Researcher: The target is CysA from Actinomycetes, the ATP-binding protein of a sulfate/thiosulfate importer. The site is a largely loop-built patch of aromatic and aliphatic side chains, with several charged residues.

The target sequence is: MGTLAVQVSGGRKSYPGRPTPVLDGIDLAVAAGETLAVLGASGSGKSTLLRVLAGLDRLDGGTVDWSGSPVPPATGTVFQQPLLMPWLTVGDNILFGGRFARHREGFDAAHARDLLGRFGLGALAERYPDELSGGQAQRVAVIRAAAVRPRLLLLDEPFSALDPAVRADLQDWLRGLVRELSCATVLVTHDVDEALRVADRIVLIGPGAAVREDLRVTGEDPAHVRERIVAGYRETVVPA

The starting minibinder, 69 residues long, is: SMSLDQLVQFIVDLLYLLMGVNEEDADRVARAFIKEHKENMKKDLGATDEQIAEVEEMTIIKLKELIRQ

This is the structural model for those sequences.
Amino acid sequence: MGTLAVQVSGGRKSYPGRPTPVLDGIDLAVAAGETLAVLGASGSGKSTLLRVLAGLDRLDGGTVDWSGSPVPPATGTVFQQPLLMPWLTVGDNILFGGRFARHREGFDAAHARDLLGRFGLGALAERYPDELSGGQAQRVAVIRAAAVRPRLLLLDEPFSALDPAVRADLQDWLRGLVRELSCATVLVTHDVDEALRVADRIVLIGPGAAVREDLRVTGEDPAHVRERIVAGYRETVVPA
Amino acid sequence: SMSLDQLVQFIVDLLYLLMGVNEEDADRVARAFIKEHKENMKKDLGATDEQIAEVEEMTIIKLKELIRQ
Repeated sequence: MGTLAVQVSGGRKSYPGRPTPVLDGIDLAVAAGETLAVLGASGSGKSTLLRVLAGLDRLDGGTVDWSGSPVPPATGTVFQQPLLMPWLTVGDNILFGGRFARHREGFDAAHARDLLGRFGLGALAERYPDELSGGQAQRVAVIRAAAVRPRLLLLDEPFSALDPAVRADLQDWLRGLVRELSCATVLVTHDVDEALRVADRIVLIGPGAAVREDLRVTGEDPAHVRERIVAGYRETVVPA
Repeated sequence: SMSLDQLVQFIVDLLYLLMGVNEEDADRVARAFIKEHKENMKKDLGATDEQIAEVEEMTIIKLKELIRQ
């Protein structure tokens, strides 16, 4: 496991009109094939960090290194909204990834169609997004992201708008998908139980994306890991 | 159904977040996207030609604002 999928070194990002940097010198590495969950309170810099990892935002200081490259490789992204085009079928939404400039070369439509069947959604291929449950729509969005054969899969609160009753199945489904594809994955979430269920490793960030905890999940007692995270959250909350 | 503002925000999110459009490509990619999907927007969403032109312009403006932030 000596290969990194991505490394942020001294990452800094500020926005005009904000008194403090959103990212204030974060150091973070994600190993090839690793699923990392990033936890933190609202305003801690989670979404900004994810956009930097995706190459959608540039740092003001520090560096991002995608396995020896200053530009991201094939990267799949999933957001809280599935962003499925309502006038395309599920199948056509998944094939649309071949239109993205960074992913156009090497896009394999047969592979993309195969993923839908492999991950249990083959019967939905001819349906339109308004015929899907929220959970089905989000699975389609994940498969669209996976269809580009990403080296890095980035998920921003992917299940937060869904009923808790269906989240466990979706989390198990996601865990199975990321392990089968062996892509490095970063899951941004506020849900500790989701992170424990899906990730190999959890990083808790505080203000300015300061790393407060960096915990292995695999091989550890989930109750102990949860306790460390809860204690870390108390330390990241700004006192009144 | 979608309002014009909702359609603009949907397309901005799609182009910025999923397609990773940068400032150099923003005009070209947004216009190409609107051109490719114009007939679907008219048929399935009931948009007029004038509304689609407004969506195109607002998409480019908002996309550039997001890229520059």

How do they meet?

Modeller: Mainly through two binder helices. Helix 1 lies against target Phe79, Leu83 through Pro86, and Phe100, while helix 2 meets target Met85, Trp87 and Arg99. All structures and effects here come from computation, not experiment.

Researcher: With the start as the running best, what does F33Y do?

Modeller: It gives a poorer predicted binder. Phe33, in binder helix 2, rests against target Met85 and Trp87. The mutant cannot be placed reliably, but tyrosine's hydroxyl may be costly to bury there.

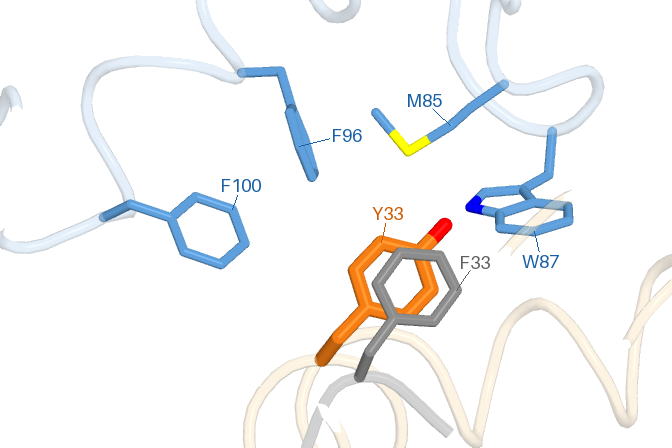
F33Y is shown with the old side chain gray, the new one orange, and target Met85, Trp87, Phe96 and Phe100 blue. These views use one predicted model apiece and draw its polar contacts as dashes; some don't hold up in repeat predictions, and the text doesn't count them.

Researcher: And D13V with H37I?

Modeller: That mutant is a far poorer predicted binder. Binder Asp13 originally touches target Leu83, and binder His37 packs against and hydrogen-bonds to target Trp87. The new arrangement is uncertain. Isoleucine's side chain cannot make that bond, though either substitution could be responsible.

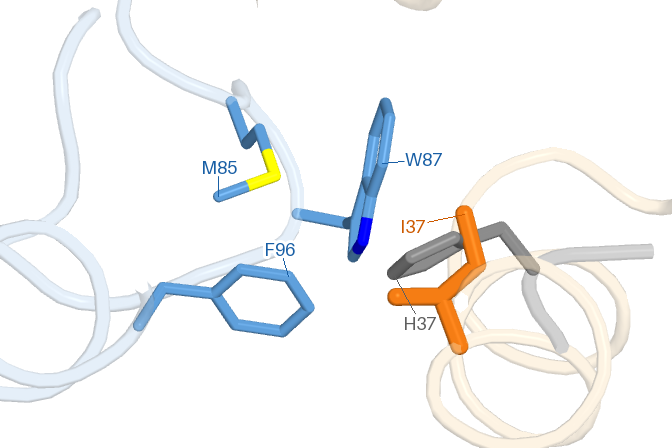
H37I is shown with target Met85, Trp87 and Phe96.

Researcher: What about H37R?

Modeller: It is a poorer predicted binder, with no dependable placement. Arginine can hydrogen-bond, but is probably too long to reproduce histidine's fit against target Trp87.

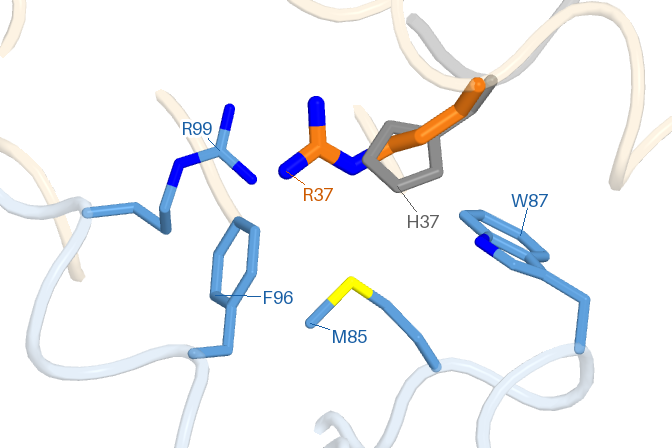
H37R is shown with target Met85, Trp87, Phe96 and Arg99.

Researcher: How do Y16V and E36L fare together?

Modeller: They make a far poorer predicted binder. Binder Tyr16 only grazes target Arg51, Leu56 and Asp57, whereas binder Glu36 forms a salt bridge with target Arg99. The new contacts are unresolved. Losing the charge pair is a plausible cause, but neither substitution is tested alone.

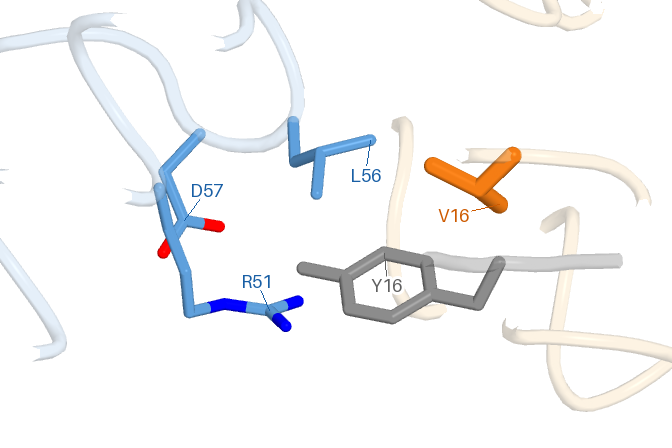
Y16V is shown with target Arg51, Leu56 and Asp57.

Researcher: What happens with H37W?

Modeller: The result is a far poorer predicted binder. Histidine's hydrogen bond to target Trp87 gives way to an uncertain arrangement, perhaps because the larger ring crowds this spot.

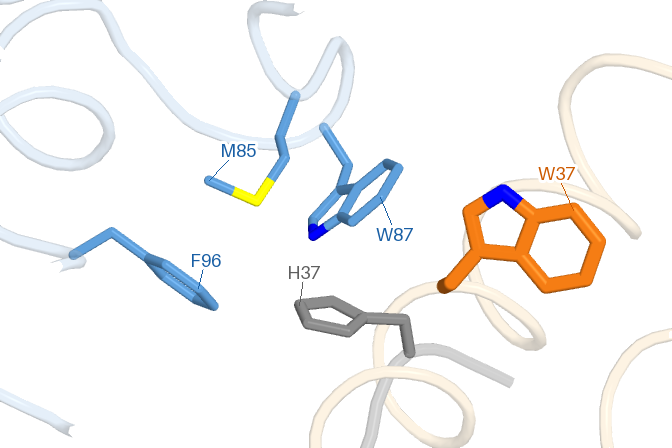
H37W is shown with target Met85, Trp87 and Phe96.

Researcher: And H37G?

Modeller: A poorer predicted binder, with no clear docking position. Glycine removes the side chain that meets target Trp87, and its flexibility may also loosen binder helix 2.

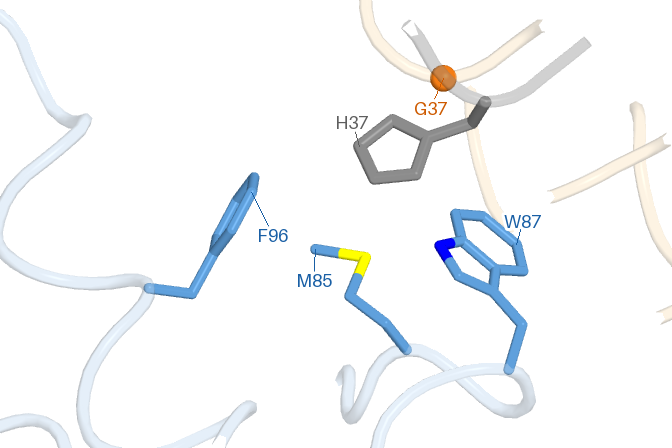
H37G is shown with target Met85, Trp87 and Phe96.

Researcher: What about L17I with E36D?

Modeller: This pair yields a poorer predicted binder. Binder Leu17 normally touches target Phe79, and binder Glu36 pairs with target Arg99. The mutant's geometry is unsettled. Isoleucine's branching might spoil the packing, or the shorter aspartate might fall short of its partner.

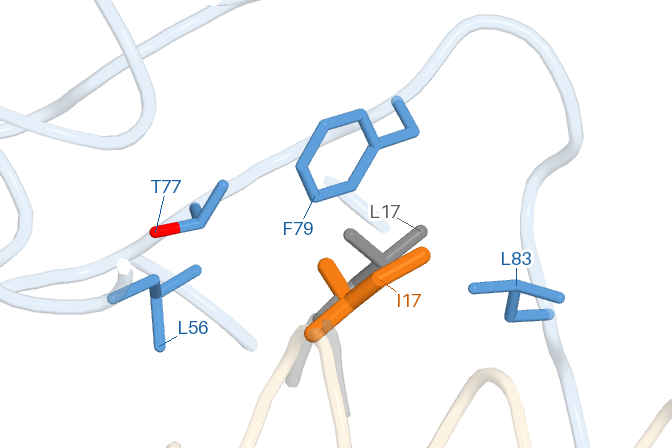
L17I is shown with target Leu56, Thr77, Phe79 and Leu83.

Researcher: How does L14E fare?

Modeller: It is a far poorer predicted binder. Leu14, in binder helix 1, sits against target Met85. No trustworthy complex emerges with glutamate, whose charge probably resists burial on this greasy surface.

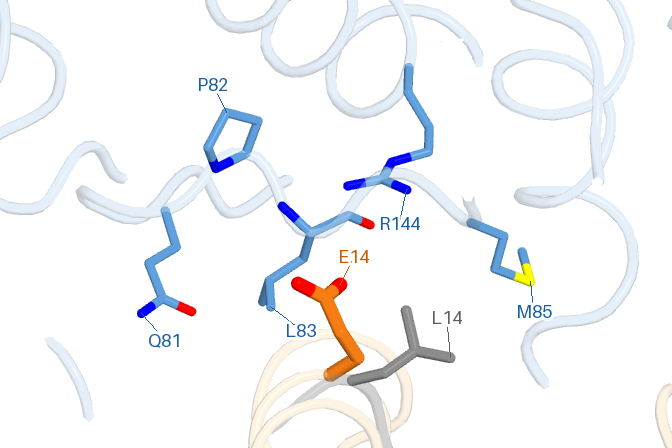
L14E, laid onto the earlier design's pose, is shown with target Leu83, Met85 and Arg144.

Researcher: And L18F combined with F33Y?

Modeller: Together they give a far poorer predicted binder, with unresolved contacts. Binder Leu18 originally nestles among target Phe79, Leu83 and Phe100, while binder Phe33 meets target Met85 and Trp87. F33Y alone costs less, suggesting that the bulkier ring at position 18 adds harm.

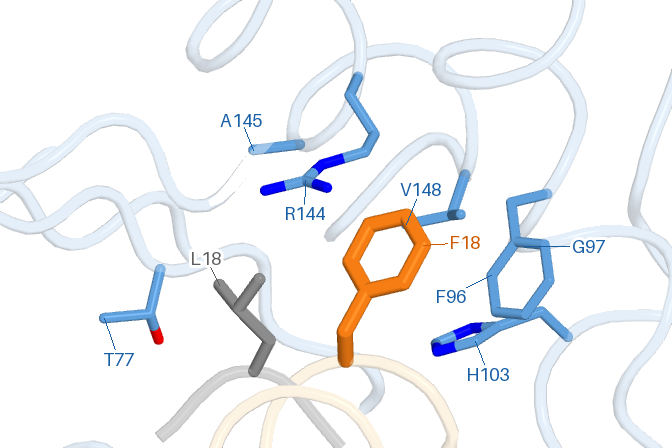
L18F is shown with target Thr77, Phe96, Arg144 and Val148.

Researcher: What does H37N do?

Modeller: It is a comparable predicted binder, so the start remains the running best. Asparagine keeps both the packing and the hydrogen bond with target Trp87. Set beside the other variants here, this suggests the position suits a compact polar side chain.

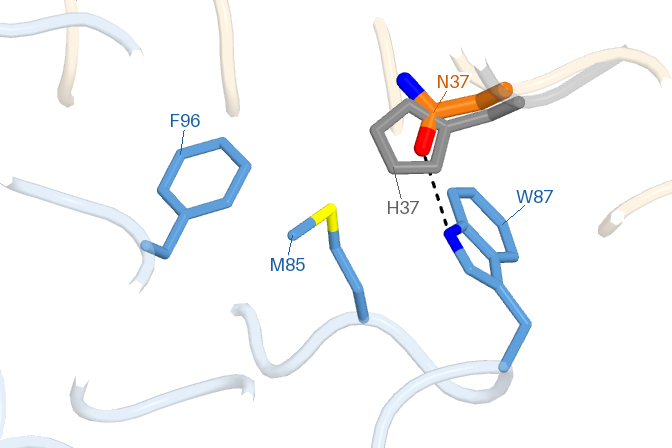
H37N is shown with target Met85, Trp87 and Phe96.

Researcher: And F10D?

Modeller: That makes a far poorer predicted binder. Phe10, in binder helix 1, covers target Leu83, Leu84, Met85 and Pro86. Aspartate's placement is unclear, but a small charged group seems ill suited to that nonpolar loop.

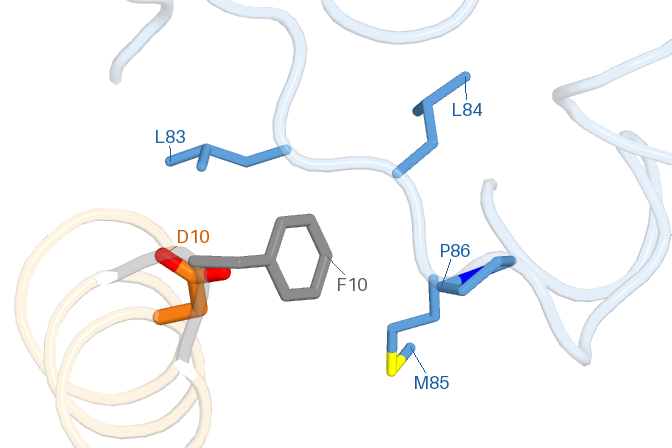
F10D is shown with target Leu83, Leu84, Met85 and Pro86.

Researcher: What about L14I?

Modeller: It is a better predicted binder and becomes the running best. Isoleucine keeps leucine's contact with target Met85, and binder Met19 gains one with target Phe96. Unlike glutamate, it preserves the nonpolar surface, and its different shape may help helix 1 settle.

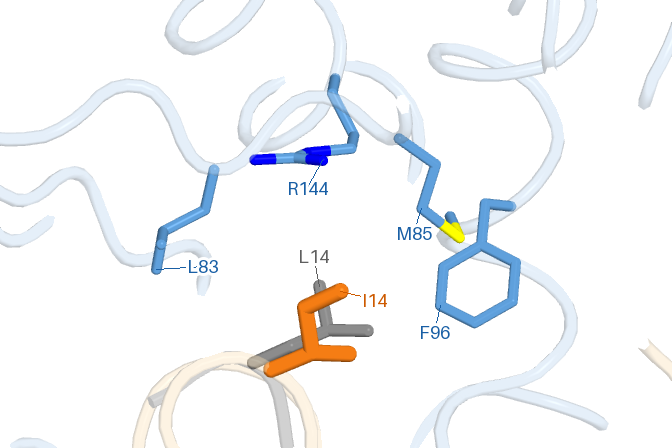
L14I is shown with target Leu83, Met85, Phe96 and Arg144.

Researcher: On that background, how does L18Q fare?

Modeller: The mutant is a far poorer predicted binder and lacks a reliable placement. Leucine fits against target Phe79, Leu83 and Phe100, where glutamine's amide would probably shed water without finding polar partners.

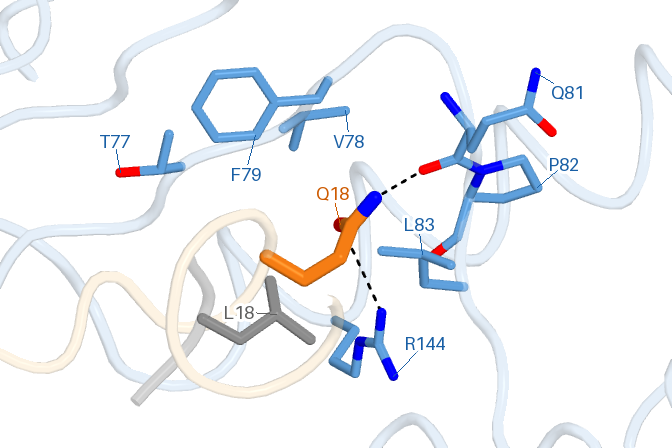
L18Q is shown with target Thr77, Phe79, Leu83 and Arg144.

Researcher: And D44R?

Modeller: It gives a far better predicted binder, and joins L14I in the running best. Asp44, in binder helix 2, touches target Trp87, while arginine also reaches target Tyr128. Binder Leu7, Ile11 and Phe33 pick up packing against that tryptophan too. The longer side chain plausibly lies better along these rings, and its positive charge may suit the acidic target residues nearby.

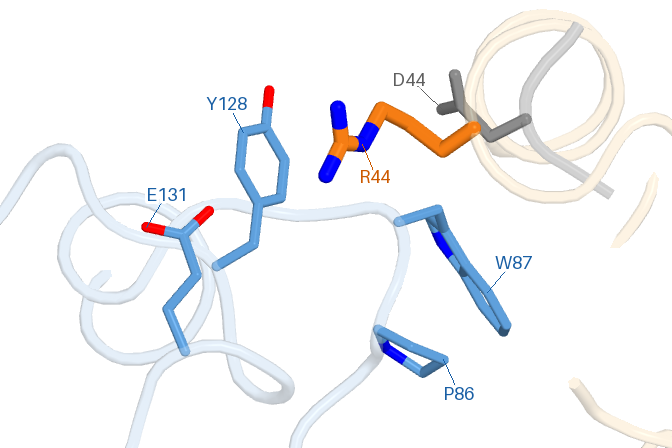
D44R is shown with target Pro86, Trp87, Tyr128 and Glu131.

Researcher: What does R44I then do?

Modeller: It is a poorer predicted binder, so arginine stays. Isoleucine still touches target Trp87 and Tyr128, so the contact partners alone don't explain the drop. Arginine's charge or reach may matter.

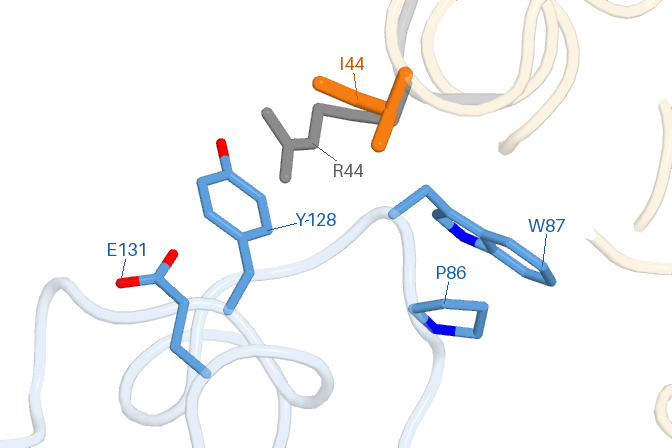
R44I is shown with target Pro86, Trp87, Tyr128 and Glu131.

Researcher: How about F10L with N40K?

Modeller: This mutant is a better predicted binder, and both substitutions enter the running best. Binder Phe10 spans target Leu83 through Trp87 by this stage, whereas leucine meets only Leu83 and Pro86. In helix 2, binder Lys40 keeps asparagine's contact with target Trp87 and adds target Leu88. Binder Met2 now touches target Pro86, and binder Arg44 forms a salt bridge with target Glu131. These gains may outweigh the ring's lost contacts, but neither substitution can be credited alone.

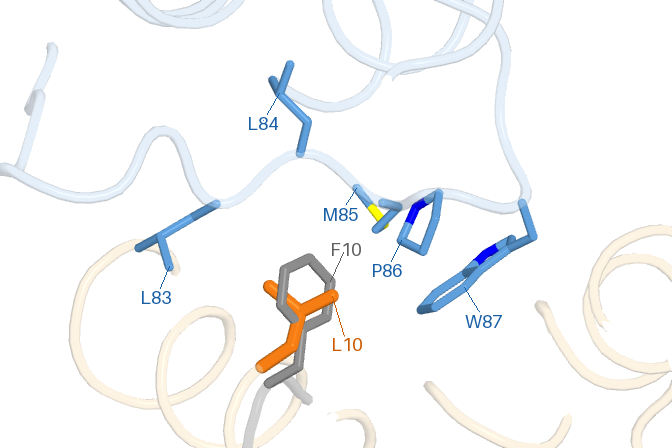
F10L is shown with target Leu83, Leu84, Met85, Pro86 and Trp87.

Researcher: And H37N on this background?

Modeller: It is about as good a predicted binder, and the running best keeps histidine. Asparagine again preserves the hydrogen bond and packing with target Trp87. Binder Met19 loses contact with target Phe96, at no evident net cost.

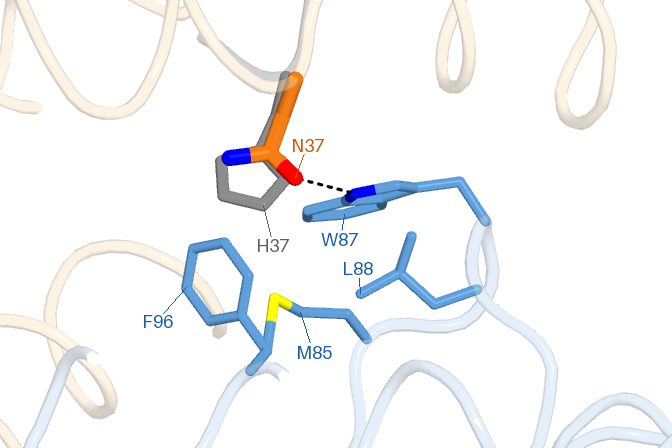
H37N is shown with target Met85, Trp87, Leu88 and Phe96.

Researcher: Which design ranks best overall?

Modeller: The one carrying F10L, L14I, N40K and D44R. It is a far better predicted binder than the start, with a confidently modelled interface.

Its sequence is: SMSLDQLVQLIVDILYLLMGVNEEDADRVARAFIKEHKEKMKKRLGATDEQIAEVEEMTIIKLKELIRQ

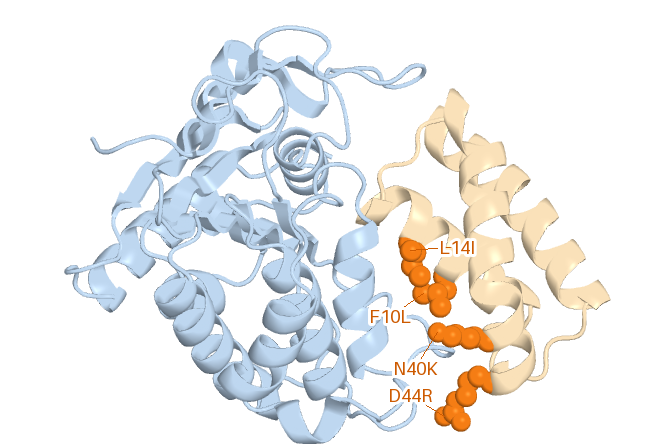
The final complex is shown with the target pale blue, the binder pale orange, and side chains that differ from the start as orange spheres.

Researcher: So what does this target want from a binder?

Modeller: The predictions favor a nonpolar face on binder helix 1, with Leu10, Ile14, Leu17, Leu18 and Met19 covering target Phe79, Leu83, Met85, Pro86, Phe96 and Phe100. They also favor surrounding target Trp87 from both helices, with binder Leu7, Ile11, Phe33, Lys40, Met41 and Leu45, plus a compact hydrogen-bonding histidine or asparagine at 37. Arginine is preferred at binder position 44, where in the final model it lies against target Trp87 and Tyr128 and pairs with target Asp130 and Glu131. Binder Glu36 looks worth keeping opposite target Arg99, though that evidence comes only from double mutants.

On the binder, the predictions argue against negative charge at 10 or 14, glutamine and probably an aromatic ring at 18, tyrosine at 33, and glycine or large side chains at 37.